Researcher: The target is a DUF2283 domain-containing protein from Methanobacterium, possibly one domain of a longer chain. The binder is a nanobody, and residues in both are numbered straight along the chain.
Target sequence: MVVKEFEIKEHYDPIADSLYIRIIDDYEYLESIDLGENVILDFDKNHVPVALEIVDASRKLNVNPFSLKRIVEVTMQIRIKEETIKLHANLSVPVHNKQLKKPVDITAVNDVDIPQIQTNFATA
Starting nanobody: QVQLVESGGGLVQAGGSLRLSCAASGRTSDIRYIGWFRQAPGKERESVAAIHRRVDVPHYADSVKGRFTISRDNSKNTVYLQMNSLKPEDTAVYYCAARLRGETPSLEELYYWGQGTQVTVSS

This is the structural model for those sequences.
Amino acid sequence: MVVKEFEIKEHYDPIADSLYIRIIDDYEYLESIDLGENVILDFDKNHVPVALEIVDASRKLNVNPFSLKRIVEVTMQIRIKEETIKLHANLSVPVHNKQLKKPVDITAVNDVDIPQIQTNFATA
Amino acid sequence: QVQLVESGGGLVQAGGSLRLSCAASGRTSDIRYIGWFRQAPGKERESVAAIHRRVDVPHYADSVKGRFTISRDNSKNTVYLQMNSLKPEDTAVYYCAARLRGETPSLEELYYWGQGTQVTVSS
Repeated sequence: MVVKEFEIKEHYDPIADSLYIRIIDDYEYLESIDLGENVILDFDKNHVPVALEIVDASRKLNVNPFSLKRIVEVTMQIRIKEETIKLHANLSVPVHNKQLKKPVDITAVNDVDIPQIQTNFATA
Repeated sequence: QVQLVESGGGLVQAGGSLRLSCAASGRTSDIRYIGWFRQAPGKERESVAAIHRRVDVPHYADSVKGRFTISRDNSKNTVYLQMNSLKPEDTAVYYCAARLRGETPSLEELYYWGQGTQVTVSS
């Protein structure tokens, strides 16, 4: 199993209610797949996961848009196996005077013949 | 580049209906969101409705909720805004705008804008 590590950045679009998380490095986009649950995964030309979009993010995460504009930390792990794609992410958001951890966990079918890889992502 | 062309604007009496269309061309495969914005004379531009290209979860401003419906036809790269029960306060220039995959965080840098189409609702 190939394991890769990336530093990421996030951007919340309050007009679209969309949270976009991508690696900080430049990459050549190849394609996207829908993981379900309002989550889209982007791949580079080497089939490496490089970005994630969470649609309808405030409702999906039960967090108001003000807090989503002020995310403190994101960690994310994506594991692609022959039959499955697994995503586990944690977002730290401020709510009042506290930080809450908001998990995102998705298991999707790998029906796109993508090489097996594990990719770990964290904000700096 | 993405180009957006709005159509369907016009003059209508209060209580009437209009359907706006926004046709996209160019790098349309990169589009993630298309939305409608409006600007009335003397007011700031405000969002009206938006829809994601891949996920069917539309968003509406409170002032239009229940009266306006946004929809899309991805095969034609076109987004529609059905406007019902129109009020004089809906009078504005309506703009289509699109946000692309992977774009930077500034709102105005994130969105490509159409030329606008005038909607006038007479009392």
How does this starting design sit?

Modeller: In the model it lies across a strand-rich face dotted with acidic residues. From CDR1, the binder's Arg32 forms salt bridges with the target's Asp42 and Glu53, while Tyr33 covers Ala16 and Ser18. From CDR2, His52 hydrogen-bonds to Glu53, Arg54 pairs with Asp34, and His59 rests on Asp17 and Asp56. From CDR3, Arg99 bridges Asp13 and Glu53, Arg101 lies on Tyr29, and Tyr111 hydrogen-bonds to Asp13. All of this is computed, not measured: the structures are models, and each effect I report rests on how a structure prediction model scores the interface. Whether any version really binds is unknown.

Researcher: Take Y33I in CDR1 with Y111T in CDR3. Is predicted binding preserved, improved or reduced?

Modeller: Improved, by a wide margin in the prediction, so this double mutant becomes the baseline. Tyr33 covers the target's Ala16 and Ser18; Ile33 keeps only Ala16. Thr111 loses the hydrogen bond to Asp13. In exchange, the binder's Ser47 now meets Ile15 and Ala50 meets Ala16. Perhaps the smaller side chains let these neighbours settle closer, but the two mutations can't be credited separately.

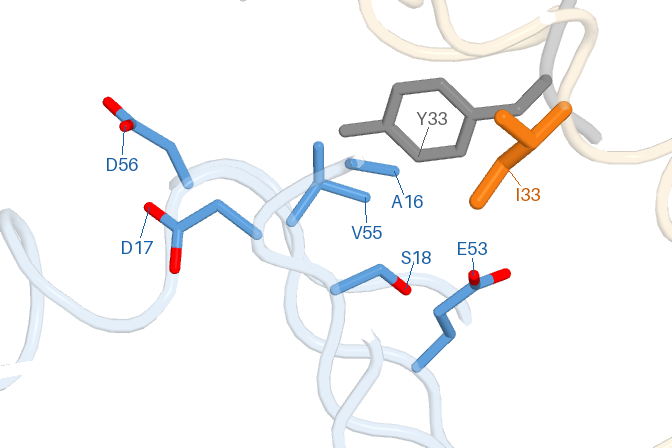
Y33I, with the old side chain in gray, the new one in orange and target residues, including Ala16 and Ser18, in blue. Only one of the repeated predictions is pictured each time, with dashes for its possible hydrogen bonds; the text follows the consensus of the predictions, so the two can differ.

Researcher: Next, R101Y and L107I, both in CDR3. Would you expect them to help the binder engage the target?

Modeller: No, they should hinder it badly, and the baseline stays. Arg101 lies on the target's Tyr29; Tyr101 still does and also reaches Asp42. But tyrosine brings no positive charge to that acid, which may be part of the problem. Over in CDR2, Arg54 loses its salt bridge with Asp34, and Val55 loses Asn38 and Ile40. Residue 107 has no lasting contact in either version, so its share is unclear.

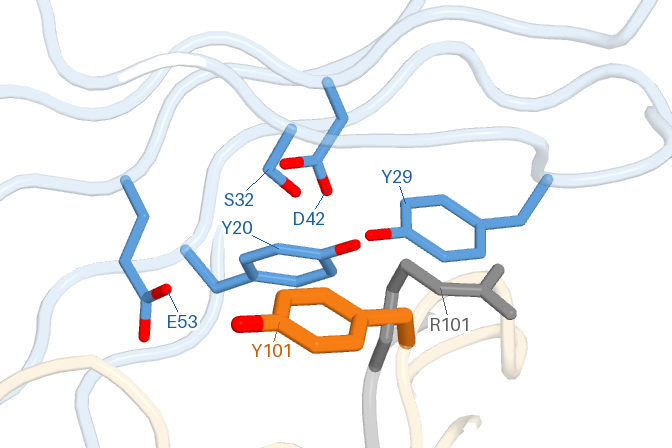
R101Y, drawn with target residues Tyr29, Ser32, Asp42 and Glu53 among others.

Researcher: How do you rate D30S in CDR1 with P105D in CDR3: helps, hurts or neutral?

Modeller: Helps, by a clear predicted step, and this mutant is the new baseline. Neither site explains it directly: Ser30 only grazes the target's Tyr29, and residue 105 touches nothing reliably before or after. The visible gains are elsewhere. Arg101 now reaches Asp42 and forms a salt bridge with Glu53, and the His59 side chain hydrogen-bonds to the backbone of Ala16, while Val55 loses Ile40. The added pairing of opposite charges fits the improvement, though which mutation brings it about is open.

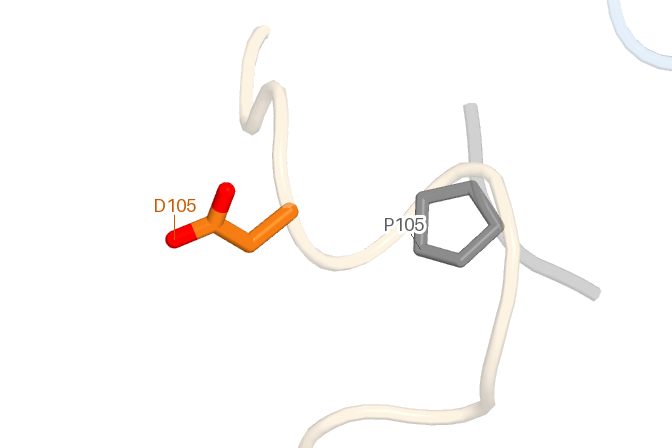
P105D, with the old binder laid onto the new pose and no target residue close enough to be drawn.

Researcher: Does R32L in CDR1, together with H59F in CDR2, disrupt the predicted association?

Modeller: Yes, severely, and the baseline is kept. Arg32 has been hydrogen-bonding to the target's Ser18, lying on Tyr20 and pairing with Glu53. Leu32 has no charge to offer and ends up against Asp13 and Ala16. Phe59 loses His59's contacts with Ala16 and Asp17. The whole binder shifts, and Ser47 and Ala50 come away from Ile15 and Ala16. Losing the arginine's charge is a likely contributor, but the two changes come as a pair.

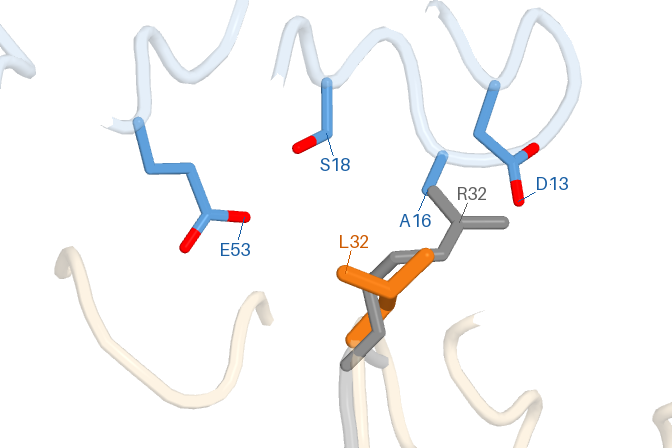
R32L, with the old binder laid onto the new pose and target residues Asp13, Ala16, Ser18 and Glu53.

Researcher: And R32Y with E103D, the latter in CDR3? Is binding preserved, improved or reduced?

Modeller: Reduced, again by a large predicted margin; the baseline holds. Tyr32 still lies against the target's Tyr20 and Glu53, but the salt bridge with Glu53 and the hydrogen bond to Ser18 are gone. At 103, glutamate and aspartate alike only brush Arg22. That points to the missing positive charge at 32 as the likelier cause: covering Glu53 seems a poor substitute for pairing with it.

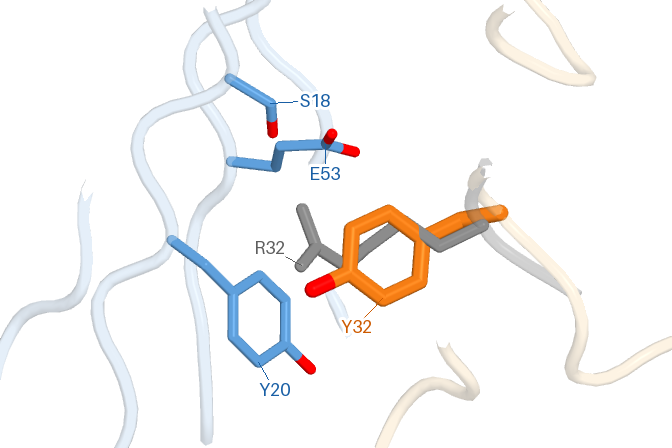
R32Y, drawn with target residues Ser18, Tyr20 and Glu53.

Researcher: Would you expect I33H in CDR1 and R99Y in CDR3 to help?

Modeller: No, they should hinder engagement, plainly though not drastically, so the baseline is unchanged. His33 stays on the target's Ala16 and adds a hydrogen bond to Asp13. Arg99, however, held Asp13 through a salt bridge, and Tyr99 merely skims it. Arg54 also loses touch with Ser32. The new hydrogen bond seems not to make up for the lost charge pair, although histidine at 33 may carry a cost of its own.

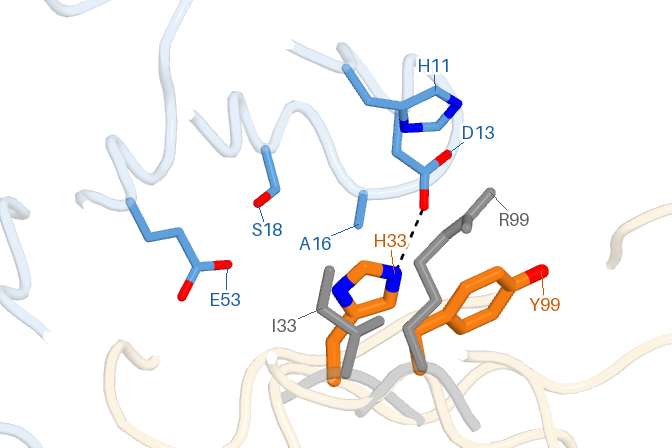
I33H and R99Y, drawn with target residues His11, Asp13, Ala16, Ser18 and Glu53.

Researcher: Rate R32D with L107I: helps, hurts or neutral?

Modeller: Hurts, and heavily, in the prediction; the baseline stays. Asp32 puts a negative charge near the target's Glu53, where Arg32 made a salt bridge, so repulsion is a reasonable suspect. Arg99 switches from Asp13 to Glu53, and the Gly102 backbone loses its hydrogen bond to Tyr20. Ile107 does gain contact with Tyr20 and Arg22, where Leu107 only grazed His11, yet that doesn't rescue the mutant.

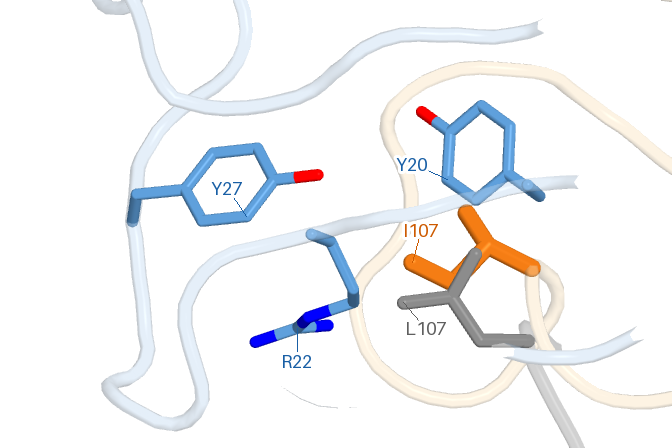
L107I, with the old binder laid onto the new pose and target residues Tyr20, Arg22 and Tyr27.

Researcher: Does S30D in CDR1, with R54N in CDR2, disrupt the association?

Modeller: Yes, it is clearly weakened in the prediction, and the baseline remains. Asp30 is the starting residue restored, and like Ser30 it hardly meets the target's Tyr29. Asn54 keeps Ile40 but gives up Ser32 and the salt bridge with Asp34, as expected for a shorter, uncharged side chain. Arg101 also trades its contacts with Asp42 and Glu53 for a hydrogen bond to Tyr29. The blame can't be divided between the two mutations.

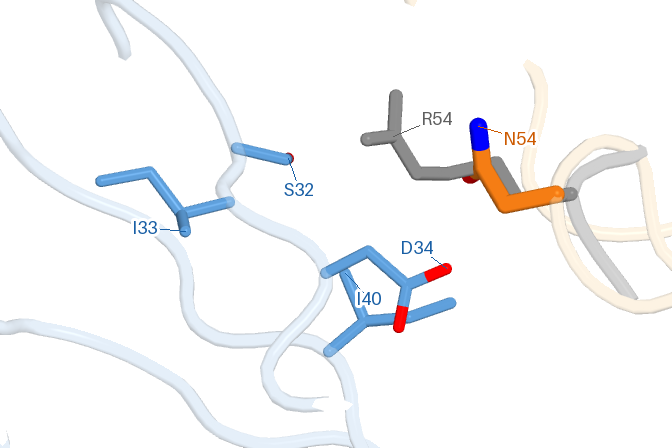
R54N, drawn with target residues Ser32, Ile33, Asp34 and Ile40.

Researcher: What about R54L with H59Q, both in CDR2? Preserved, improved or reduced?

Modeller: Preserved: the prediction is about level, so the mutant isn't carried forward. Leu54 loses the salt bridge with the target's Asp34 but still covers Ile40. Gln59 loses the hydrogen bond to the Ala16 backbone but stays against Ala16 and Asp17. The retained packing may be enough here, or two opposite effects may cancel.

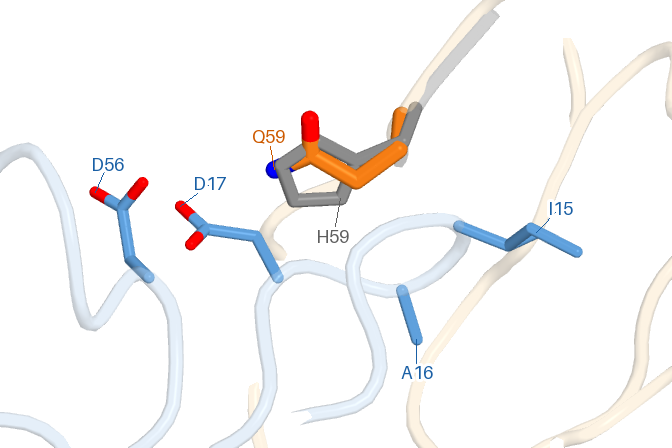
H59Q, drawn with target residues Ile15, Ala16, Asp17 and Asp56.

Researcher: Would H52K in CDR2 plus T104D in CDR3 be expected to help?

Modeller: No, the pair should hinder binding strongly, and the baseline stands. On paper it gains charge pairs: Lys52 with the target's Asp56, and Asp104 with Lys9. But His52 was hydrogen-bonded to Glu53 and resting on Val55, and Lys52 leaves both for Asp56 and Ala16. Ala50 loses Ile15 and Ala16 as well. The new salt bridges apparently don't repay what the relocation costs.

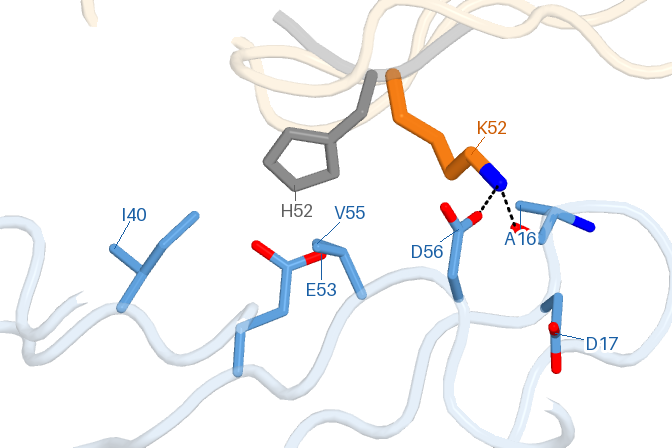
H52K, drawn with target residues including Ala16, Glu53, Val55 and Asp56.

Researcher: Rate T104D again, now with I31L in CDR1: helps, hurts or neutral?

Modeller: Helps, by a clear predicted step, and this mutant becomes the baseline. Thr104 only brushed the target's Lys9 and Arg22; Asp104 forms a salt bridge with Lys9, a sensible match of opposite charges. Residue 31 makes no lasting contact either way, so its part is unexplained. As T104D also appears in the failed H52K pair, the loss there more likely comes from H52K.

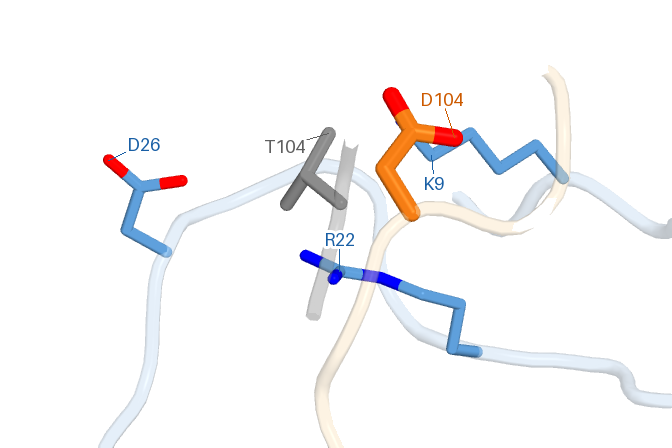
T104D, drawn with target residues Lys9, Arg22 and Asp26.

Researcher: Does I33S, with E103R in CDR3, disrupt the association?

Modeller: Yes, there is a clear predicted loss, and the baseline holds. Ile33 covers the target's Ala16, while Ser33, smaller and more polar, scarcely reaches it. Arg103 sits lightly by Arg22, a like charge that offers nothing useful. Ala50 regains Ile15 and Arg99 lies closer on Asp13, but neither offsets the loss. Both mutations remain suspects.

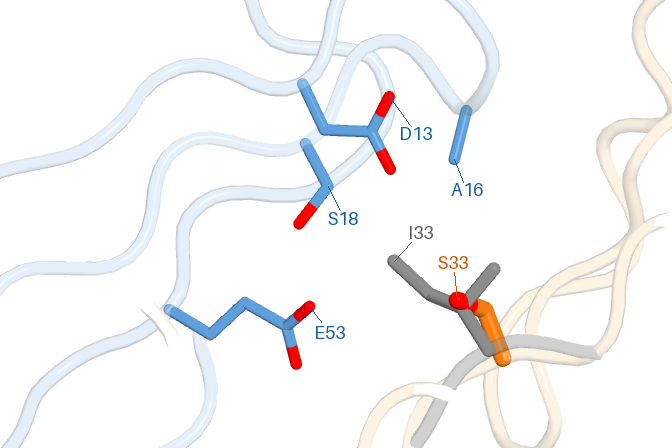
I33S, drawn with target residues Asp13, Ala16, Ser18 and Glu53.

Researcher: V57I in CDR2 with R101L in CDR3: preserved, improved or reduced?

Modeller: Reduced, by a large predicted margin, so the baseline is unchanged. Ile57 rests on the target's Asp56 just as Val57 did. Arg101, by contrast, had salt bridges with Asp42 and Glu53 and a hydrogen bond to Ser32; Leu101 keeps only Tyr29. Arg32 turns to Asp42 and Arg99 to Glu53, which doesn't restore the score. The lost charge at 101 is the likelier cause.

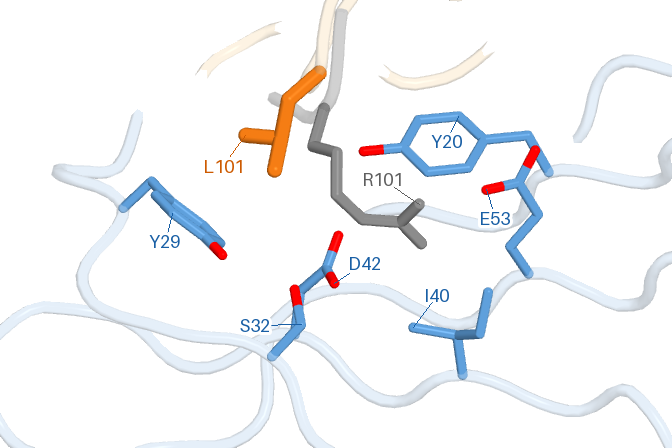
R101L, drawn with target residues including Tyr29, Ser32, Asp42 and Glu53.

Researcher: Would you expect R54I with R99D to help?

Modeller: No, it should hinder engagement severely, and the baseline stays. Ile54 keeps the target's Ile40 and loses Asp34, much as Leu54 did in a mutant that held level. Asp99 is the sharper change: it sets a negative charge beside Asp13, where Arg99 made a salt bridge. Repulsion there is the more plausible culprit, though the pair doesn't prove it.

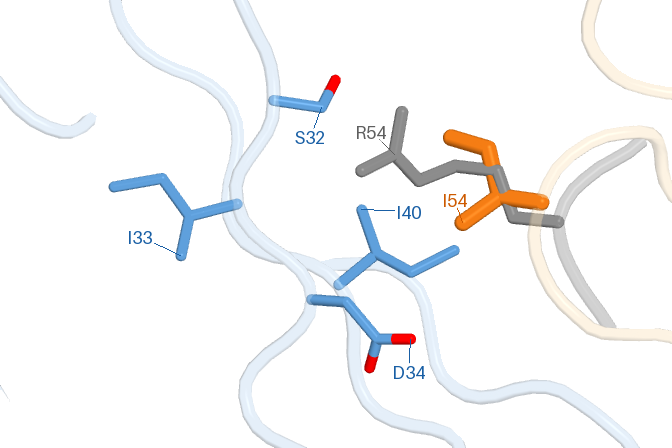
R54I, drawn with target residues Ser32, Ile33, Asp34 and Ile40.

Researcher: Rate I33A with D105S: helps, hurts or neutral?

Modeller: Hurts, plainly, in the prediction; the baseline is kept. Ala33 is too short to hold the target's Ala16 as Ile33 does. Ser105 stays against His11, as Asp105 did, so the contacts point more towards position 33, without settling it.

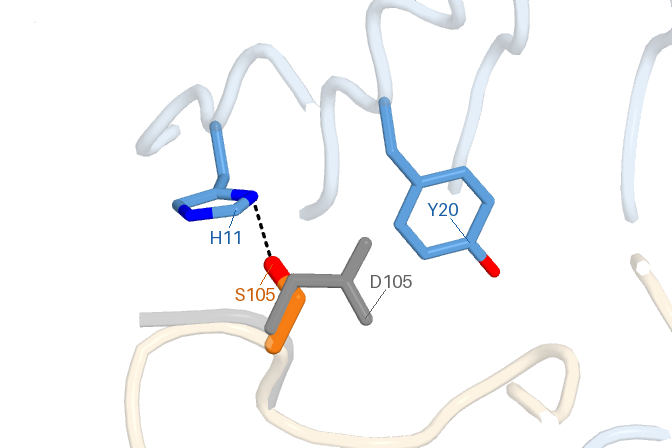
D105S, drawn with target residues His11 and Tyr20.

Researcher: Which design stands at the end?

Modeller: The I31L/T104D mutant, which also carries Y33I, Y111T, D30S and P105D. It is predicted to be far better than the starting design.
Final nanobody: QVQLVESGGGLVQAGGSLRLSCAASGRTSSLRIIGWFRQAPGKERESVAAIHRRVDVPHYADSVKGRFTISRDNSKNTVYLQMNSLKPEDTAVYYCAARLRGEDDSLEELTYWGQGTQVTVSS

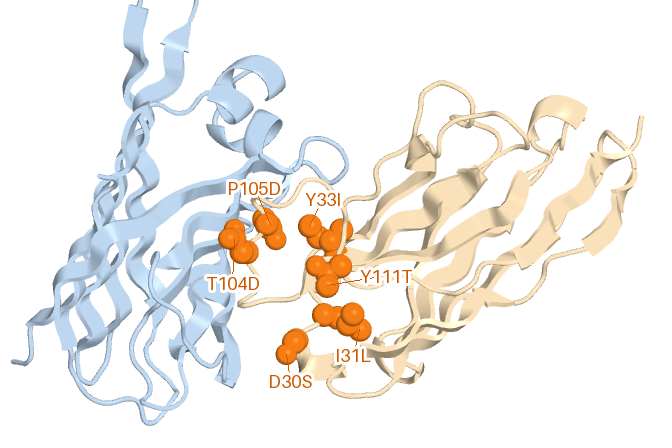
The whole final complex, with the target in pale blue, the binder in pale orange and the side chains that differ from the start as orange spheres.

Researcher: So what does this target want from a binder?

Modeller: The predictions favor positive charge facing its acidic patch. Arg32 serves Glu53, Arg99 serves Asp13, and Arg101 serves Asp42 and Glu53. Every mutant that replaces one of these arginines is predicted to be worse, usually by a lot, though always with a second mutation present. Avoid acids at 32 and 99 above all.

Position 33 favors a mid-sized aliphatic side chain over Ala16: isoleucine arrives with a large gain, while histidine, serine and alanine each appear in weaker pairs. His52 looks worth keeping for Glu53 and Val55. Position 54 is more forgiving: arginine pairs with Asp34, yet leucine holds level alongside H59Q. At 59, histidine or glutamine looks acceptable, while phenylalanine appears only in a failed pair.

Near Lys9 the preference flips, and an acid at 104 looks useful. The roles of 30, 31, 105 and 111 stay uncertain, since their changes arrive in successful pairs without contacts that explain them. The broader lesson is to match charge to each patch, and not to trade away a well-placed contact just to gain a new salt bridge.